Designing a small protein binder for Darcynin

The site on Darcynin from Mesoterricola poses a problem of mixed chemistry. Aromatic and aliphatic side chains from its helices and strands lie among charged ones, so a binder has to cover oily surface without burying charges that have no partner. All structures and outcomes here are computed predictions, and none comes from a binding experiment.

Target sequence: MKYMVVMTMKFSSAWLAMPREQRNRFNETRLGPILGRYQERVRLRFFDAEAFRADVSDFVLFEFEDPKDYYFLMEELRDTELFTQDWITVKDLFLGIEGGYREFEKEMQHE

Starting binder, 79 residues: MDLDEVKTPEEAAEYFAELIDEFVEKMREYFRLARELGEDDPETQEAYREMMEVYEEINKVLWYNPNGGKRDFRAYMAQ

The binder meets the target mainly through two helices. Every mutation is in the binder, and each step is built on and compared with the running best, initially the starting design.

Step 1, R28F, is predicted to improve binding and becomes the running best. The arginine on the binder's first helix forms a salt bridge with target E107, whereas phenylalanine lies against target E103, F104 and E107. Covering an aromatic ring and the carbon stems of two glutamates may be worth more than an exposed ion pair, although the binder also shifts position.

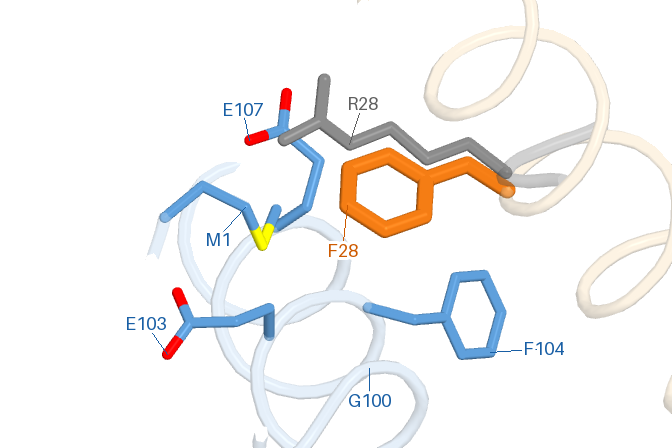
R28F with target M1, G100, E103, F104 and E107; in the close-ups the old side chain is gray, the new one orange and the target's residues blue. Each close-up shows one of several predicted models, with close polar atoms joined by dashes; the discussion ignores those that don't recur across predictions.

Step 2, E10Q/F28W/L62H, gives a poorer predicted binder and is dropped. Binder Q10 and W28 keep their predecessors' contacts. On the second helix, L62 sits against target Y70, L93 and F94; histidine gives up F94, reaches V5 and hydrogen-bonds to Y70 and, through the backbone, R78. A polar ring may suit this oily patch poorly, but the mutations are not separated, and the salt bridge from binder E14 to target K68 also disappears.

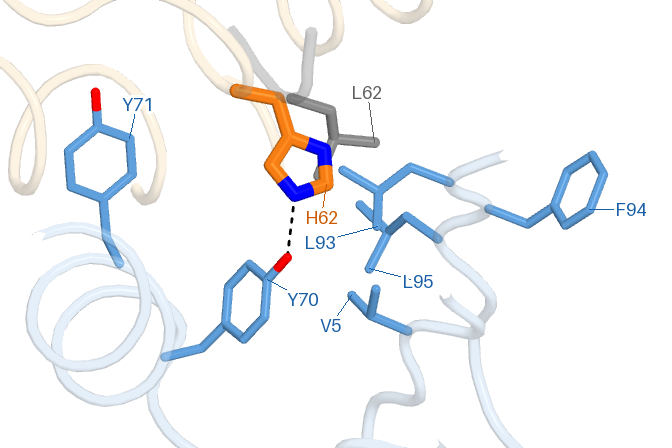
L62H with target V5, Y70, Y71, L93, F94 and L95.

Step 3, I20V, leaves predicted binding about the same and is not kept. The shorter side chain on the first helix still meets target Y3 and P67 but no longer reaches L95, a contact that seems dispensable.

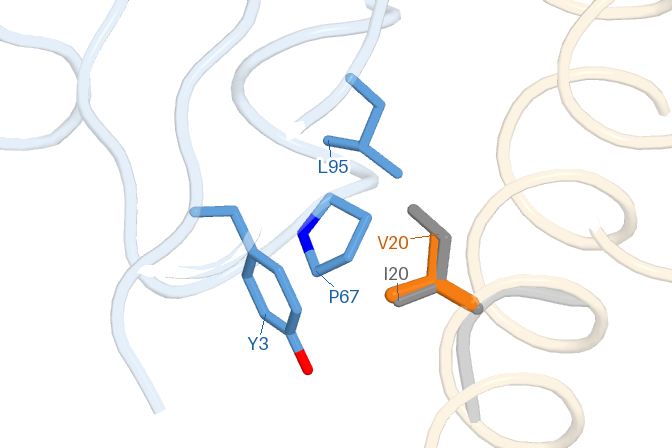
I20V with target Y3, P67 and L95.

With step 4, P9V/I20V/N65A, the modelled interface improves, and all three mutations carry forward. Binder P9 only grazes target Y71 and F72, while valine rests on F72 and E75. Binder N65 brushes target R78, while alanine settles against Y71, M74 and E75. V20 again loses target L95. Since I20V alone is neutral, the gain probably comes from closer nonpolar contact at 9, 65 or both.

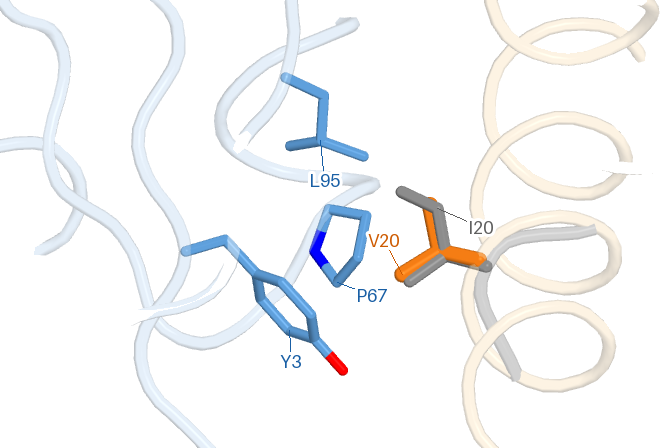
I20V with target Y3, P67 and L95.

Step 5, A12Y/R32V/N67W, is predicted to bind worse and is set aside. Binder positions 12 and 32 keep their target partners, Y71 and F104. In the binder's loop, W67 trades a faint contact with target R78 for one with F83, and binder Y76 gains a hydrogen bond to the backbone of target V90. These contacts do not explain the decline.

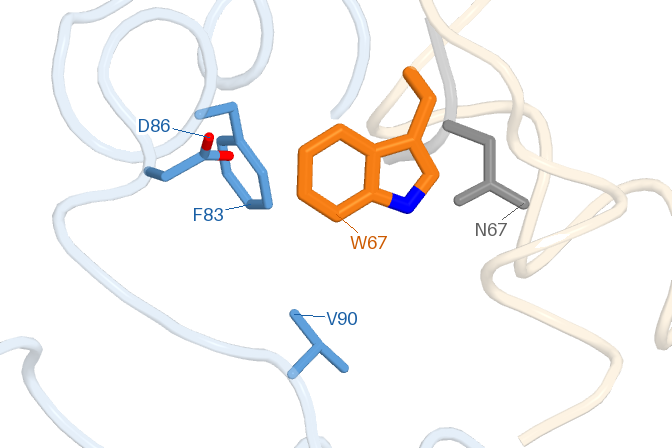
N67W with target F83, D86 and V90.

Step 6, V24A/Y55K/A65S, makes no appreciable difference to the prediction, so the running best stands. Binder A24 loosens its hold on target M1, and K55 loses the tyrosine's marginal contact with target F94 and L95. Binder S65 exchanges alanine's nonpolar contacts for a hydrogen bond to target E75 and contact with R78. The changes may be individually minor or may cancel.

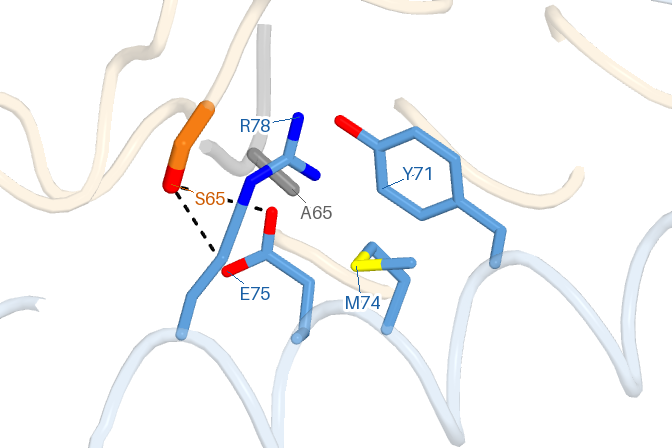
A65S with target Y71, M74, E75 and R78.

In step 7, V9F/E10G/V20W, the modelled interaction gets much weaker, and the set is discarded. Binder F9 and G10 both lose touch with target F72. W20 adds target V5, F64 and L95 to the valine's Y3 and P67, yet binder L62 and W63 lose target F94 and D92, respectively. The large ring may wedge the second helix away, though glycine could also destabilize the first.

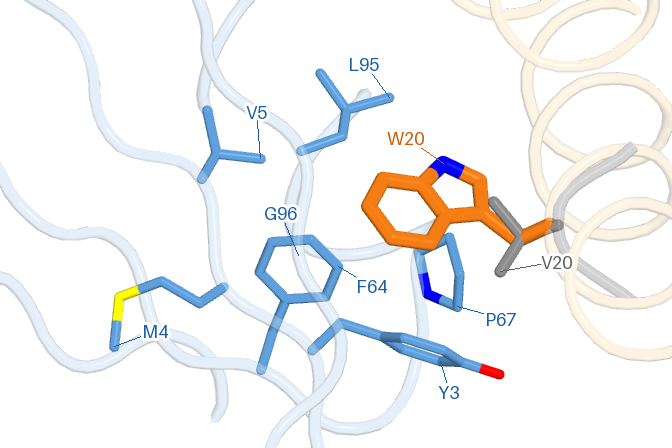
V20W with target Y3, M4, V5, F64, P67, L95 and G96.

Step 8, A12R, is an equally good predicted binder and is not adopted. Arginine keeps alanine's contact with target Y71, adding a hydrogen bond to it and a salt bridge with target E75. The cost of shedding water and fixing a flexible side chain may offset those bonds.

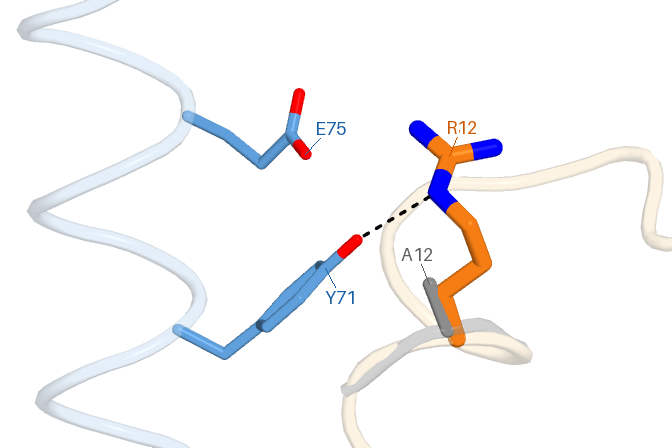
A12R with target Y71 and E75.

Step 9, N59R, has no clear effect on predicted binding and is left out. Neither side chain at this second-helix position makes steady contact with the target, which fits the result.

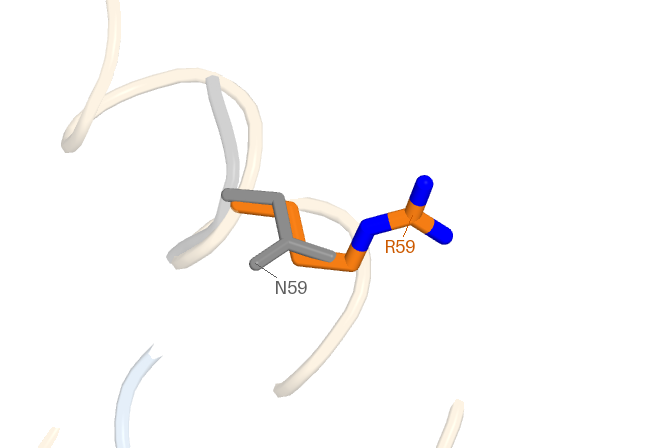
N59R, with no target residue close enough to be drawn.

Step 10, V9A/F28L/L62D, is predicted to impair binding severely and is dropped. Binder A9 only skims the surface valine covers, and L28 keeps target F104 but loses E103 and E107. Binder D62 gains hydrogen bonds to target Y70 and R78 and a salt bridge with R78, but loses F94. Burying a carboxylate beside target Y70 and L93 is probably costly, though the two smaller side chains may share the blame.

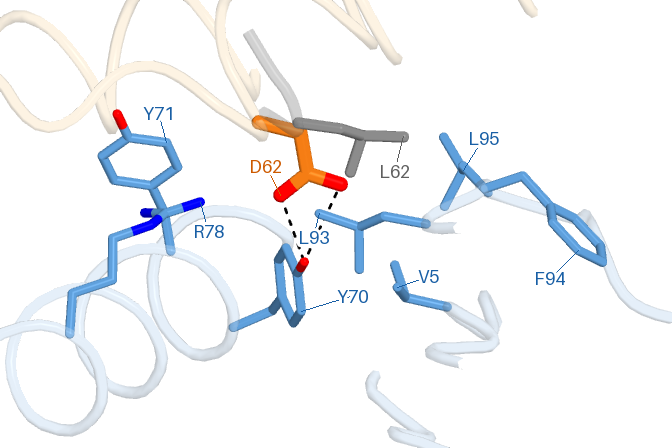
L62D with target V5, Y70, Y71, R78, L93, F94 and L95.

Step 11, P66I, is a better predicted binder and takes over as the running best. Proline, at the end of the binder's second helix, touches target M74; isoleucine instead reaches target F83, V90 and L93. A branched hydrocarbon suits this nonpolar cluster, and filling it is the likely source of the gain.

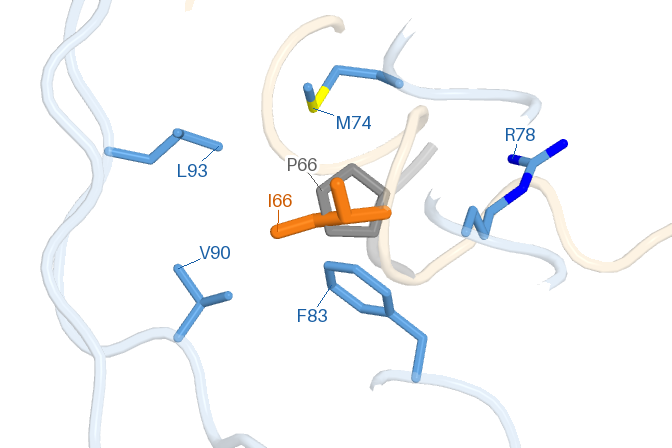
P66I with target M74, R78, F83, V90 and L93.

Step 12 applies N59R to this new background, and the modelled interaction is again essentially unchanged. Where asparagine grazes target L93, arginine now forms a salt bridge with target D92. The ion pair brings no evident benefit, and the mutation is not kept.

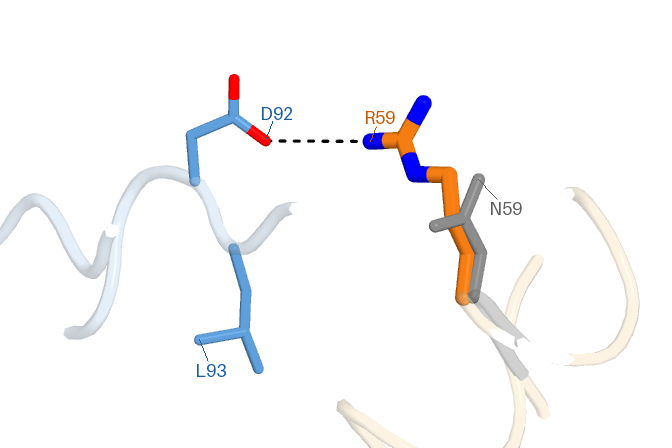
N59R with target D92 and L93.

With step 13, F16Y, the modelled interface deteriorates, so phenylalanine stays. Both rings, projecting from the first helix, contact target P67, Y70 and Y71, so the contacts alone give no explanation. The added hydroxyl plausibly crowds the pocket or is buried without a partner.

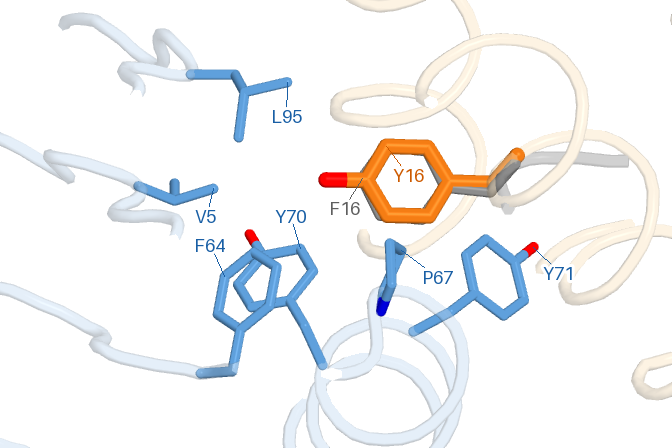
F16Y with target V5, F64, P67, Y70, Y71 and L95.

Step 14, R32W, is predicted to bind about as well as the running best and is passed over. Tryptophan retains arginine's contact with target F104 and extends to M108, apparently too peripheral an addition to matter.

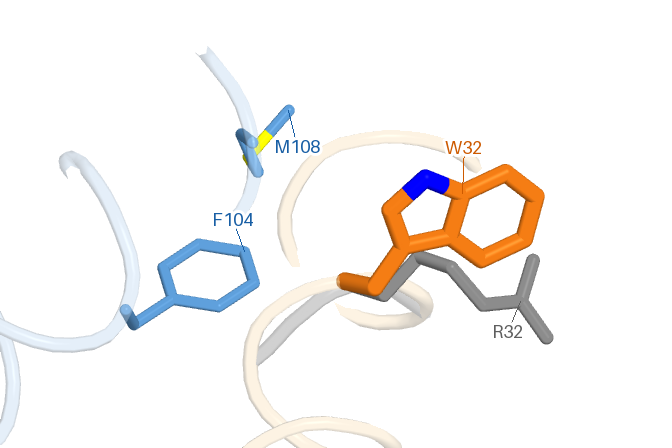
R32W with target F104 and M108.

Step 15, V9Y/F31V/I66A, weakens the modelled interaction and is not retained. Binder Y9 loses target Y71, and V31 keeps target F104 but loses Y101. Binder A66 gives up target F83, V90 and L93, leaving a backbone hydrogen bond to R78. Uncovering both nonpolar patches is a likely cause, consistent with step 11, but the shares are unknown.

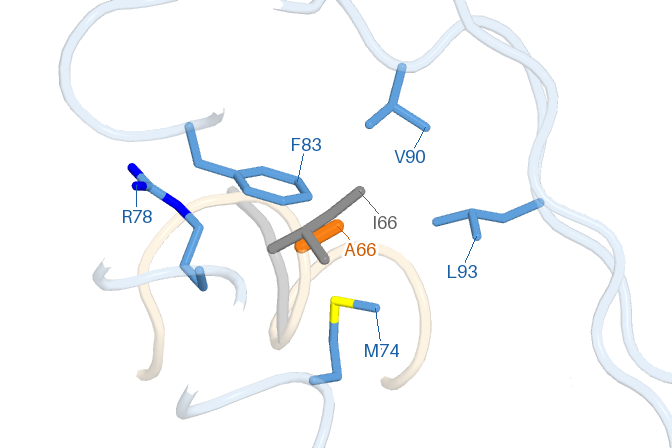
I66A with target M74, R78, F83, V90 and L93.

After step 16, A17G, predicted binding holds level, and alanine is retained. Its methyl group on the first helix touches target K68, while glycine only brushes P67, so that small contact seems to contribute little.

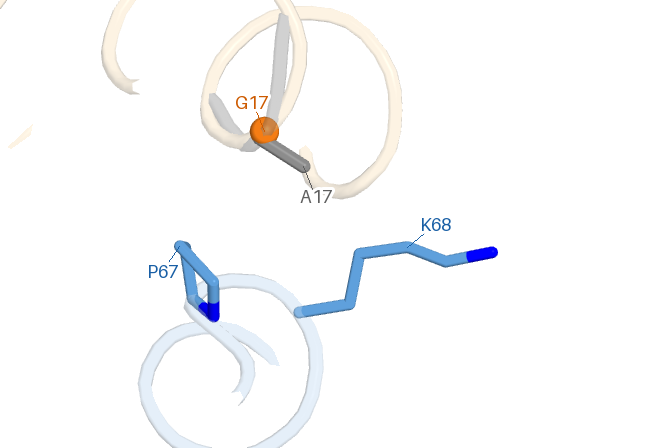
A17G with target P67 and K68.

Step 17, A13S/A65V/D72L, is neither a better nor a poorer predicted binder and is not carried forward. Binder S13 keeps alanine's contacts with target K68, Y71 and F72. Binder V65 adds target M74 and E75 to Y71, while binder loop position 72 stays out of contact. The salt bridge from binder E14 to target K68 is lost, with no net cost apparent.

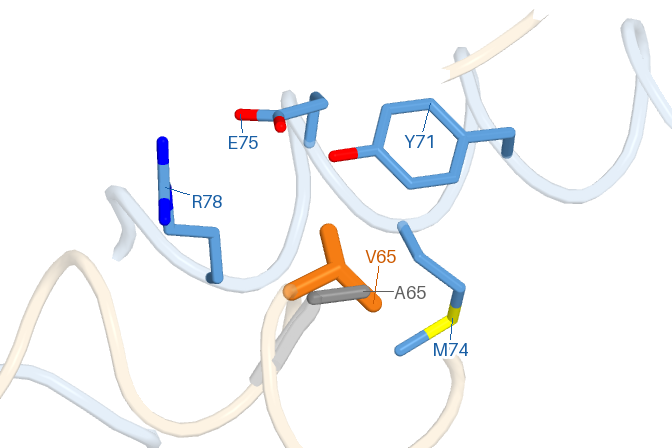
A65V with target Y71, M74, E75 and R78.

Step 18, F31W/R35L/K70H, is predicted to bind better and becomes the running best. On the first helix, W31 adds target G100 to phenylalanine's Y101 and F104, and L35 rests on target F104, which arginine only skims. In the binder's loop, H70 replaces lysine's faint contact with target F83 with a backbone hydrogen bond to R78. Fuller cover of the aromatic patch is a reasonable explanation, but no mutation is tested alone.

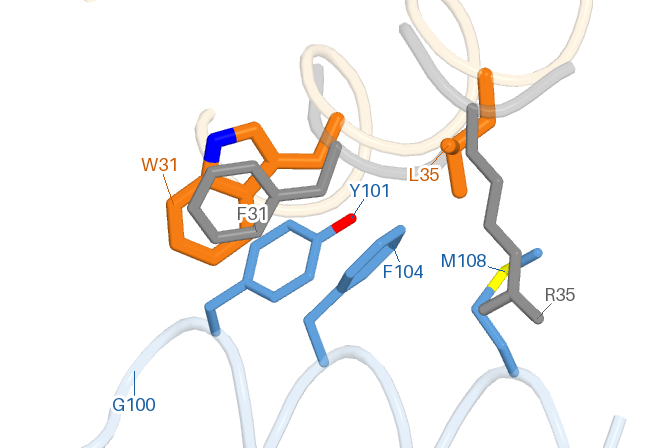
F31W and R35L with target G100, Y101, F104 and M108.

The overall best design carries P9V/I20V/R28F/F31W/R35L/N65A/P66I/K70H. It is a far better predicted binder than the start, and its interface is modelled with confidence.

Final sequence: MDLDEVKTVEEAAEYFAELVDEFVEKMFEYWRLALELGEDDPETQEAYREMMEVYEEINKVLWYAINGGHRDFRAYMAQ

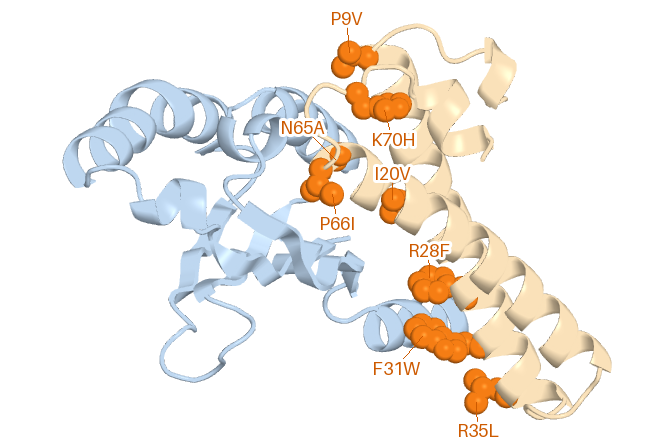
The whole final complex, with the target pale blue, the binder pale orange and side chains that differ from the start as orange spheres.

The predictions favor well-fitted nonpolar side chains at this site. The clearest evidence, from single mutations, supports binder F28 against target E103, F104 and E107, binder I66 against target F83 and V90, and phenylalanine over tyrosine at binder 16 against target P67, Y70 and Y71. Grouped mutations give softer support for binder W31 and L35 around target F104, binder L62 against target Y70, L93 and F94, and binder V9 by target F72. Binder 20 accepts valine or isoleucine, and 65 appears to tolerate several small residues.

The predictions argue against a ring hydroxyl at binder 16 and, less directly, against tryptophan at 20, polar or charged groups at 62, and smaller side chains at 28, 31 and 66. New salt bridges to target E75 or D92 bring no predicted gain, so effort is better spent on the fit of the nonpolar patches.